Mutations in a helical minibinder against a DUF2691 protein

The starting design was an 80-residue minibinder that laid its second helix across strands and loops of a DUF2691 domain-containing protein from Bacilli. All structures and binding outcomes described here were computed, and none was measured.

Target sequence: MRGISFEIPNAYGKYLLEILDGINLKGLTWKIGGGESYFIENNTLGDPLFPNISVLNEEGLYKEISREDYYLIFVDLKGFPKKSDVREIATYQEFIESECTFVLLLVDSSYVTIYSKDQVTVKHLFSKAVTAGYTNIEYITDENDTRTTLIAF

Starting design: MKEVEELKKAREELKELMEGEFELIENFLKAVKELVKKGIGGEELKELYEEAHQSFIWIKFGFKRFIYKVRRAEEKLEKQ

Modelled complex:
């Protein structure tokens, strides 16, 4: 399996933390791609997530996504074993050929697509998505994957 | 298909141009935000800034959503 897709609520919350918490993503360096998401301040959209940030370590990522509620519109997160492995990943072939191990794309506030090279992680995410009550949960396979690009925006 | 490739090129050019325009608007809003932080223009300027900031976010969202949907349509046409 290539990964998993599902829909999260179109709502304020900490959905990146919900998705990523408790899965084995230790020690990754995270490349932050083009995105559009905002922390909530006074019940409206405030400062952006990941402001002028292109790379974060594991601690930095979790600090950012756990700090406050946010509204997600577009999110592009790619995990690499080390900082020296970080590079642009725009296609599934590039993902497979690189050291990148994990890709999270969120588009249109609700549609999540995750690719992982670890089958245990993919199955864990499926269980987490079911437990969380997310909808339209599907595994992504070589046969059903219609994406030609692995970028959010 | 030649028509799909022409559409992709036009979409990519439009995306690049609009991202440049968004940067200009962001720089303008940053300048206004600095005035608000200093208390210049009082509550009136603060309220206008907040409204303009929200309007700009919604403009960016609408444009990015449009570009994304066109790209998805192009991808489906290439698969068929």
């Amino acid at each position: 399996m290539r990964g998993i897709s599902f829909e999260i609520p179109n709502a304020y919350g900490k959905y990146l933390l919900e998705i990523l918490d408790g899965i084995n993503l230790k020690g990754l360096t995270w490349k932050i791609g083009g995105g559009e998401s905002y922390f909530i301040e006074n019940n409206t959209l405030g400062d952006p997530l990941f402001p002028n940030i292109s790379v974060l370590n594991e601690e930095g990522l979790y600090k950012e996504i756990s700090r406050e509620d946010y509204y997600l519109i577009f999110v592009d997160l790619k995990g690499f074993p080390k900082k020296s492995d970080v590079r642009e990943i725009a296609t599934y072939q590039e993902f497979i050929e690189s050291e990148c191990t994990f890709v999270l794309l969120l588009v249109d506030s609700s549609y999540v697509t995750i690719y992982s090279k670890d089958q245990v992680t993919v199955k864990h995410l499926f269980s987490k998505a079911v437990t969380a009550g997310y909808t339209n949960i599907e595994y992504i396979t070589d046969e059903n994957d219609t994406r030609t690009t692995l970028i959010a925006f | 298909m030649k028509e799909v490739e022409e559409l992709k090129k036009a979409r990519e050019e439009l995306k690049e141009l609009m991202e440049g325009e968004f940067e200009l608007i962001e720089n303008f809003l940053k300048a206004v935000k600095e005035l608000v932080k200093k208390g210049i223009g009082g509550e009136e300027l603060k309220e206008l800034y907040e409204e303009a900031h929200q309007s700009f976010i919604w403009i960016k969202f609408g444009f990015k959503r449009f570009i994304y949907k066109v790209r998805r349509a192009e991808e489906k046409l290439e698969k068929q």

Early in the second helix, binder Q54 and I57 met target L45. Midway, binder K60 and K64 paired with target E36, and binder R65 and K69 with target D108. The helix ended against the target loop around T146 to T149, while binder K15 and E19 reached target F153 from the first helix. Each design was built on and compared with the best so far, called the reference.

The first design combined L48A and F61K in the second helix. L48 had no lasting target contact, and F61 rested on target I73. The pair outperformed the start in silico and became the reference. A48 stayed out of the interface, while K61 kept the I73 contact and added a hydrogen bond to target Y71. Lysine's hydrocarbon stem and polar tip may have suited this spot, though neither mutation was tested alone.

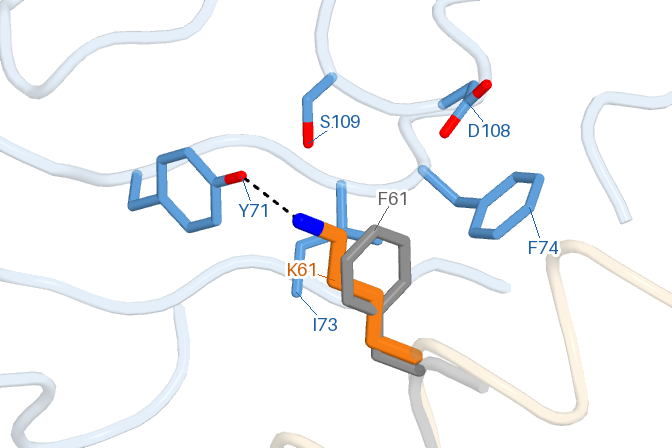
F61K beside target Y71, I73 and D108, with the old side chain gray, the new one orange and target residues blue. Here and below, any dashes link polar atoms that lie close in one sampled model; the description keeps to bonds found in a majority of the models.

H53R replaced a second-helix histidine lying against target G46. The modelled interface improved, and the mutation was carried forward. R53 hydrogen-bonded to the backbone of target L45 and G46, probably because arginine has the reach and the donor groups to engage neighboring carbonyls.

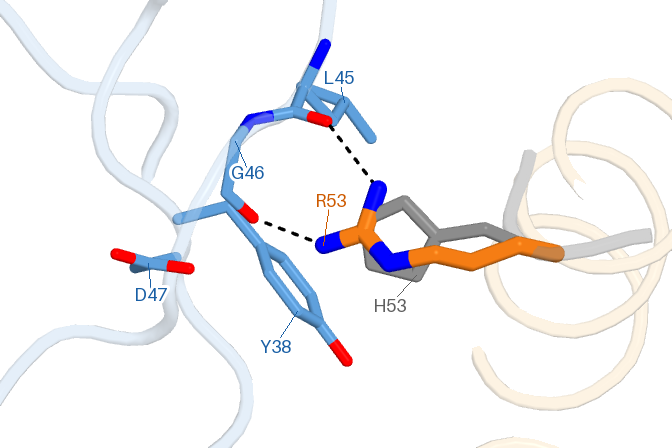
H53R near target Y38, L45, G46 and D47.

R65I and Y68I changed the middle of the helix, where R65 formed a salt bridge with target D108 and Y68 covered target F74 and V107. The design was predicted to bind more weakly. Both isoleucines touched F74, but I65 met D108 with no charge to complement it, a plausible cost.

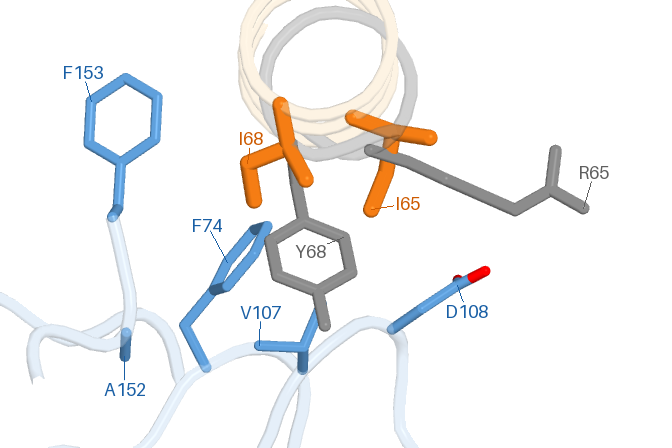
R65I and Y68I among target F74, V107, D108 and F153.

K60I came with E75R. K60 had a salt bridge to target E36 and a hydrogen bond to target Y38, while E75, near the helix end, hydrogen-bonded to target T148 and T149. The modelled interface deteriorated sharply. I60 and R75 still touched E36 and T148 respectively, but those polar bonds were gone. Arginine cannot stand in for glutamate as a hydrogen-bond acceptor, which may explain part of the loss.

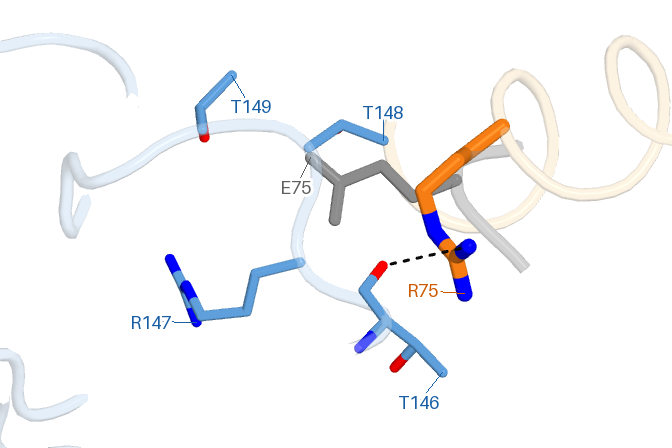
E75R at the target loop from T146 to T149.

R53K and K64R swapped basic side chains. R53 held the backbone of target L45 and G46, and K64 paired with target E36 while lying over F74 and F153. This design was expected to be a much weaker binder. R64 preserved the lysine's contacts, whereas K53 only grazed the target, so the lost backbone bonds seemed the likelier cause.

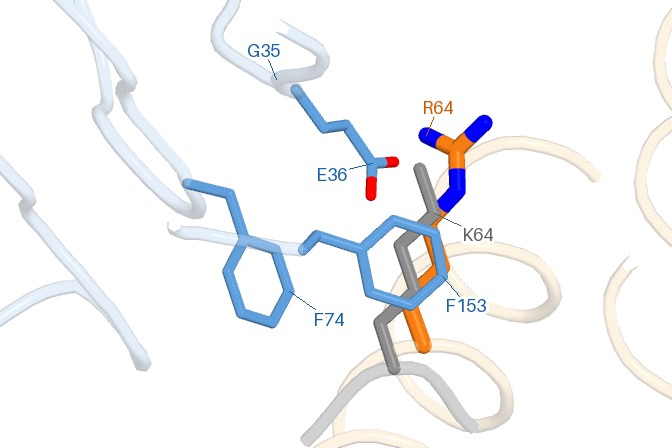
K64R beside target E36, F74 and F153.

K15R and W58Y altered both helices. K15 touched target F153 and bonded to its backbone, and W58 spanned target L45 and Y71. The pair underperformed in silico. R15 reproduced the lysine's contacts, but Y58 reached only L45, suggesting that the smaller ring covered this patch less well.

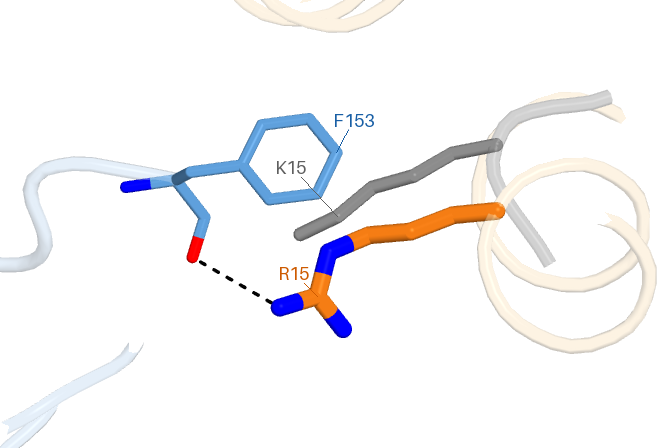
K15R next to target F153.

E75T alone replaced the glutamate that leaned on target R147 and bonded to T148 and T149. By the model, the design was less likely to bind. T75 merely brushed the loop, probably being too short to reach the hydroxyl and backbone groups that the carboxylate had engaged.

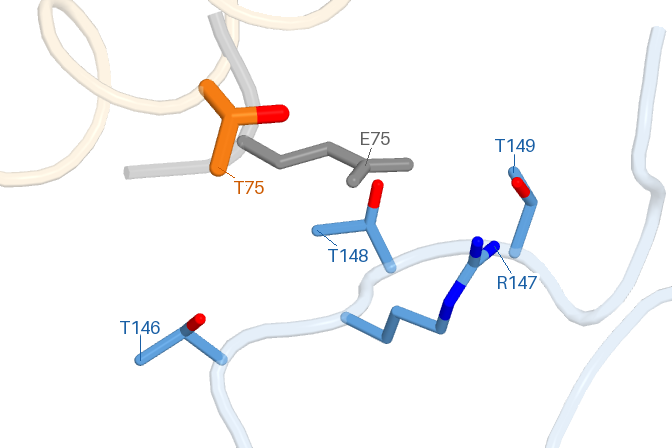
E75T facing target T146, R147, T148 and T149.

K64Y put an aromatic ring where lysine had met target E36, F74 and F153. Predicted binding was weaker. Y64 kept contact with both phenylalanines but had no salt bridge to E36, which suggested that covering them was only part of this position's job.

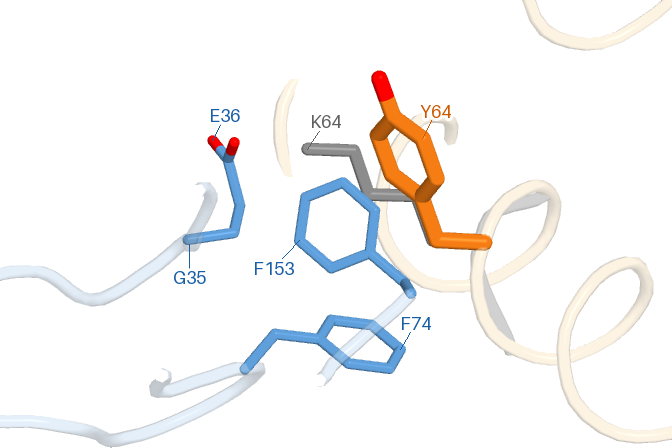
K64Y among target G35, E36, F74 and F153.

Y68T shortened the side chain resting on target F74 and V107. The design performed about the same in silico, and the reference stood. T68 retained both contacts and also touched target F153, so a large ring appeared dispensable here.

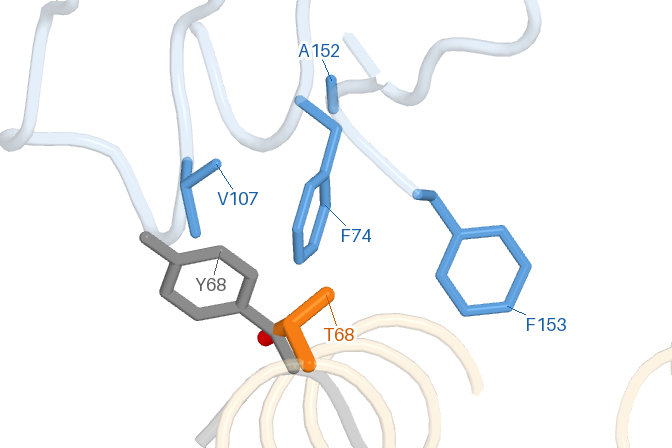
Y68T against target F74, V107 and F153.

Q54W and R71W replaced residues toward opposite ends of the interface. Q54 hydrogen-bonded to target T44 and the L45 backbone, and R71 to target T149 and the backbone of I151 and A152. The model made this design far less likely to bind. W54 lay against L45 and W71 against T149 and I151, without those bonds. Bulk apparently made a poor substitute for polar pairing at one or both sites.

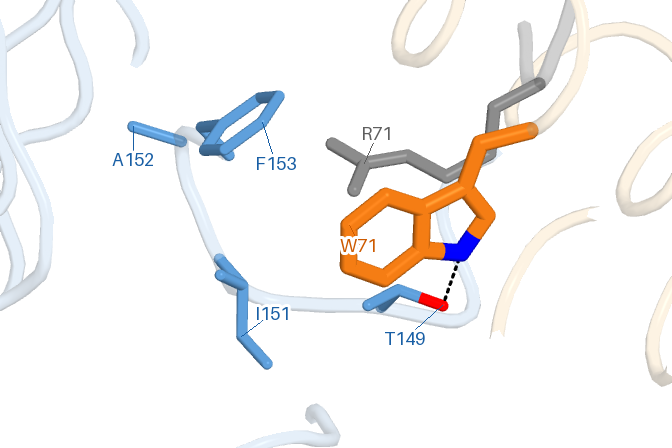
R71W near target T149, I151 and A152.

R53L and K61M placed hydrophobic residues where R53 bonded to the target's L45 and G46 backbone and K61 met target Y71 and I73. Binding was predicted to be much weaker. L53 made no persistent contact, and M61 kept I73 but lost the Y71 hydrogen bond. The missing polar tips probably mattered, in unknown proportions.

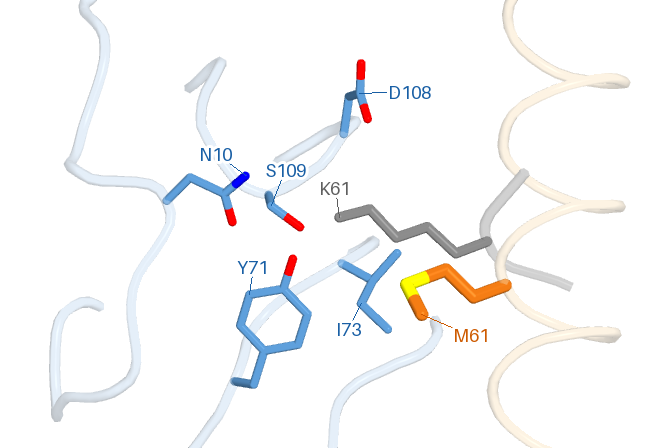
K61M beside target Y71, I73, D108 and S109.

R65H and E75L changed the arginine paired with target D108 and the glutamate bonded to target T148 and T149. The design underperformed heavily in silico. H65 offered D108 a hydrogen bond in place of the salt bridge, and L75 simply rested on T148. Leucine's inability to accept hydrogen bonds likely contributed.

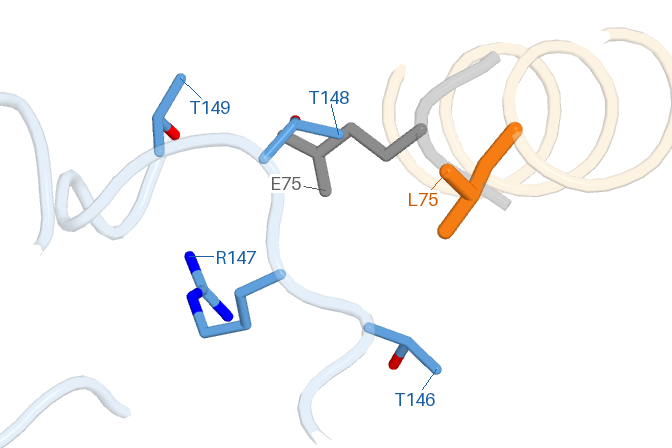
E75L along target T146 to T149.

E75L was next paired with K64L, changing both the partner of target T148 and T149 and the lysine at target E36, F74 and F153. A much weaker binder was expected. L64 stayed on the phenylalanines without the salt bridge, and L75 hardly reached the loop. Both sites seemed to need more than nonpolar contact, in line with the earlier single mutations.

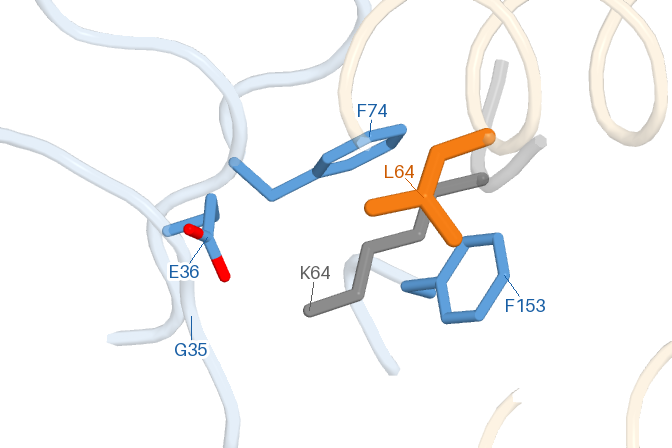
K64L near target E36, F74 and F153.

K61N and K79R replaced the lysine at target Y71 and I73 and another at the helix tip, which touched target T146 and bonded to the D145 backbone. The modelled interface deteriorated. N61 and R79 remained against I73 and T146 respectively, but each lost its hydrogen bond, perhaps because lysine's length placed the donor better.

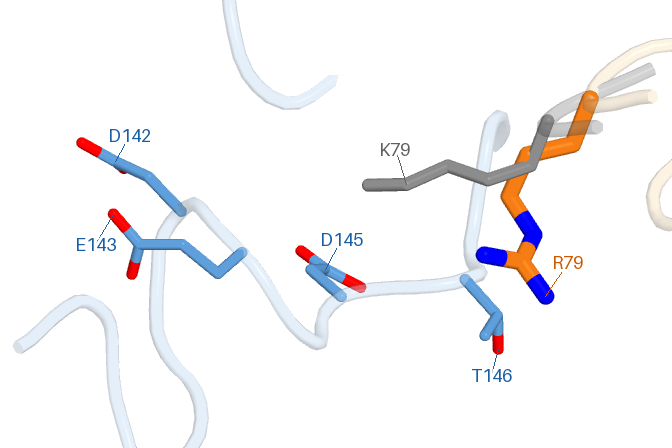
K79R beside target D142, E143, D145 and T146.

K69W exchanged a mid-helix lysine that formed a salt bridge with target D108. Predicted binding was essentially unchanged, and the mutation was not kept. W69 hydrogen-bonded to D108 and lay against target Y111, which may have offset the lost charge pair.

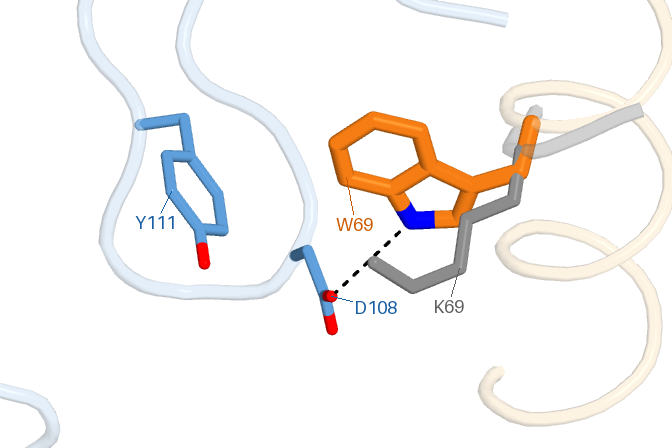
K69W with target D108 and Y111.

A31K, at a first-helix position with no sustained target contact, accompanied K64R at the site touching target E36, F74 and F153. The design was predicted to bind more tightly and became the reference. K31 stayed off the target and R64 kept the same partners, while binder K61 gained a salt bridge to target D108 and a hydrogen bond to S109. That shift may have helped, but the mutated residues' own contacts did not explain the gain, and neither mutation was isolated.

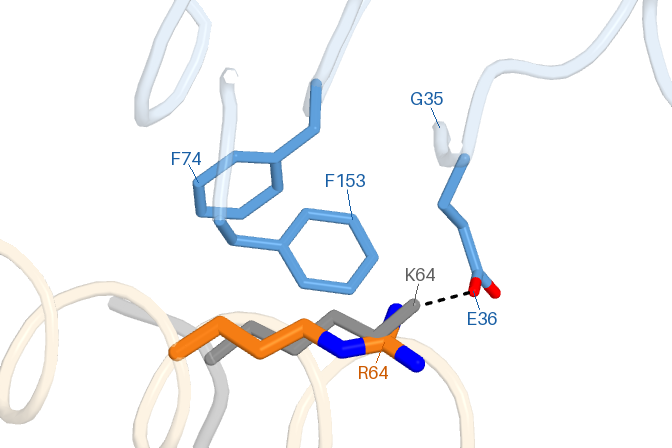
K64R among target G35, E36, F74 and F153.

R71F and K76L followed. In this reference, R71 touched target T149 and bonded to the I151 backbone, and K76 lay against target T146. The pair underperformed in silico. L76 maintained its contact, but F71 only skimmed target T148 and T149, pointing to the lost backbone bond as a possible cause.

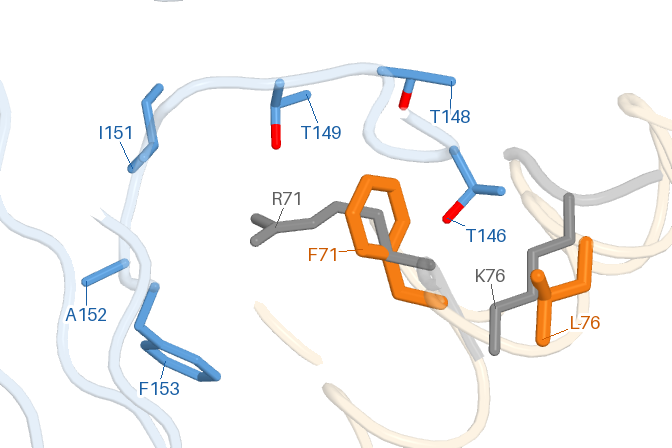
R71F and K76L along target T146, T148, T149 and I151.

W58L and R72Q replaced the tryptophan over target L45 and Y71 and an arginine that bonded to target T146, close to the like charge of target R147. By the model, binding became far less likely. Neither new residue held a target contact. Any relief of repulsion was apparently outweighed by the shorter side chains' loss of reach.

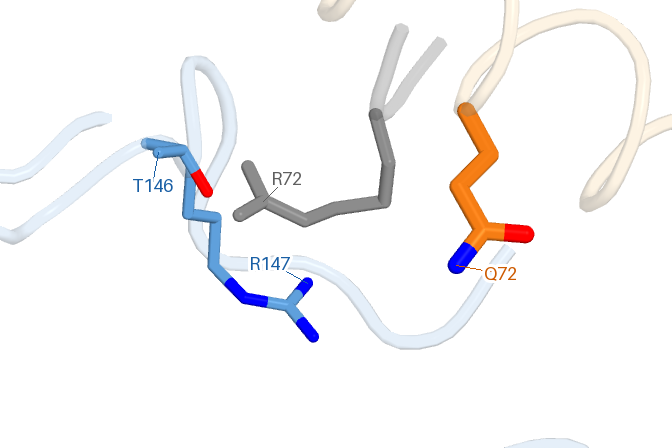
R72Q near target T146 and R147.

R65N and E75T changed the residues engaging target D108 and the target's T148 and T149. The design fared far worse in silico. The model could not place it on the target reliably, so no new contacts could be read. Losing both charged groups was a plausible cause, given earlier results at these positions.

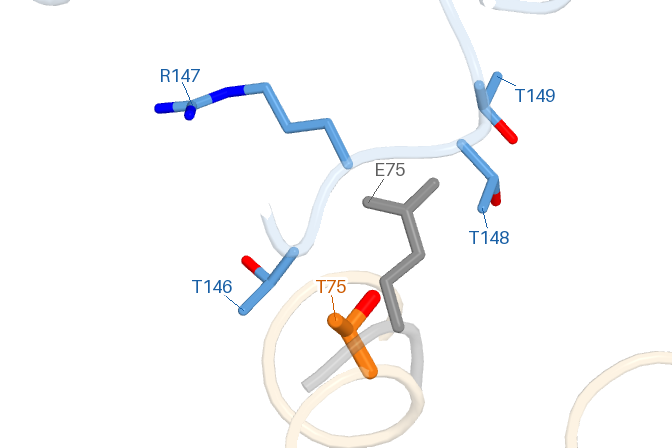
E75T, laid onto the reference's pose, beside target T146 to T149.

The best design overall was the reference established by A31K and K64R, which also carried L48A, H53R and F61K. It far outperformed the start in silico, and its interface was predicted with confidence.

Final design: MKEVEELKKAREELKELMEGEFELIENFLKKVKELVKKGIGGEELKEAYEEARQSFIWIKKGFRRFIYKVRRAEEKLEKQ

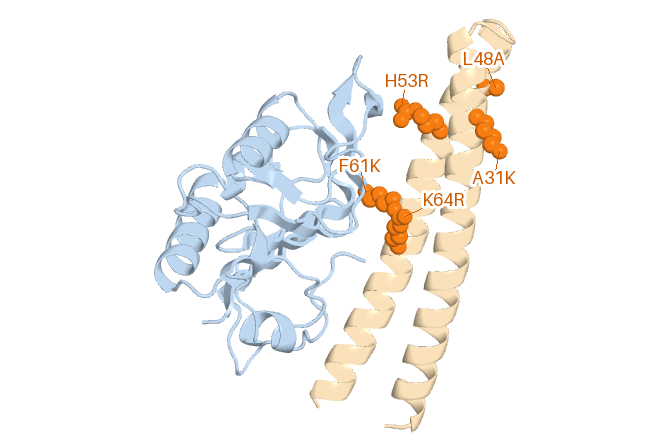
The final complex, with the target pale blue, the binder pale orange and side chains that differ from the start as orange spheres.

The predictions favored a helix with long polar side chains matched to the target's acids and exposed backbone. On the binder, that meant arginine at 53 for the target's L45 and G46 backbone, lysine at 61 for target Y71, D108 and S109, and positive charges at 60 and 64 for target E36 and at 65 for D108. Along the target loop from D145 to I151, they favored glutamate at 75 as an acceptor, flanked by the donors R71, R72 and K79. Binder I57 and W58 supplied nonpolar cover around target L45, with Q54 bonding to its backbone. Single mutations supported the preferences at 53, 64 and 75, while the rest relied on paired mutations or contacts alone.

Binder position 68 tolerated threonine and 69 tolerated tryptophan. The predictions disfavored replacing E75, removing the charge at 64, shrinking W58, and trading the polar side chains at 53, 54, 60, 61, 65 or 71 for hydrophobic ones.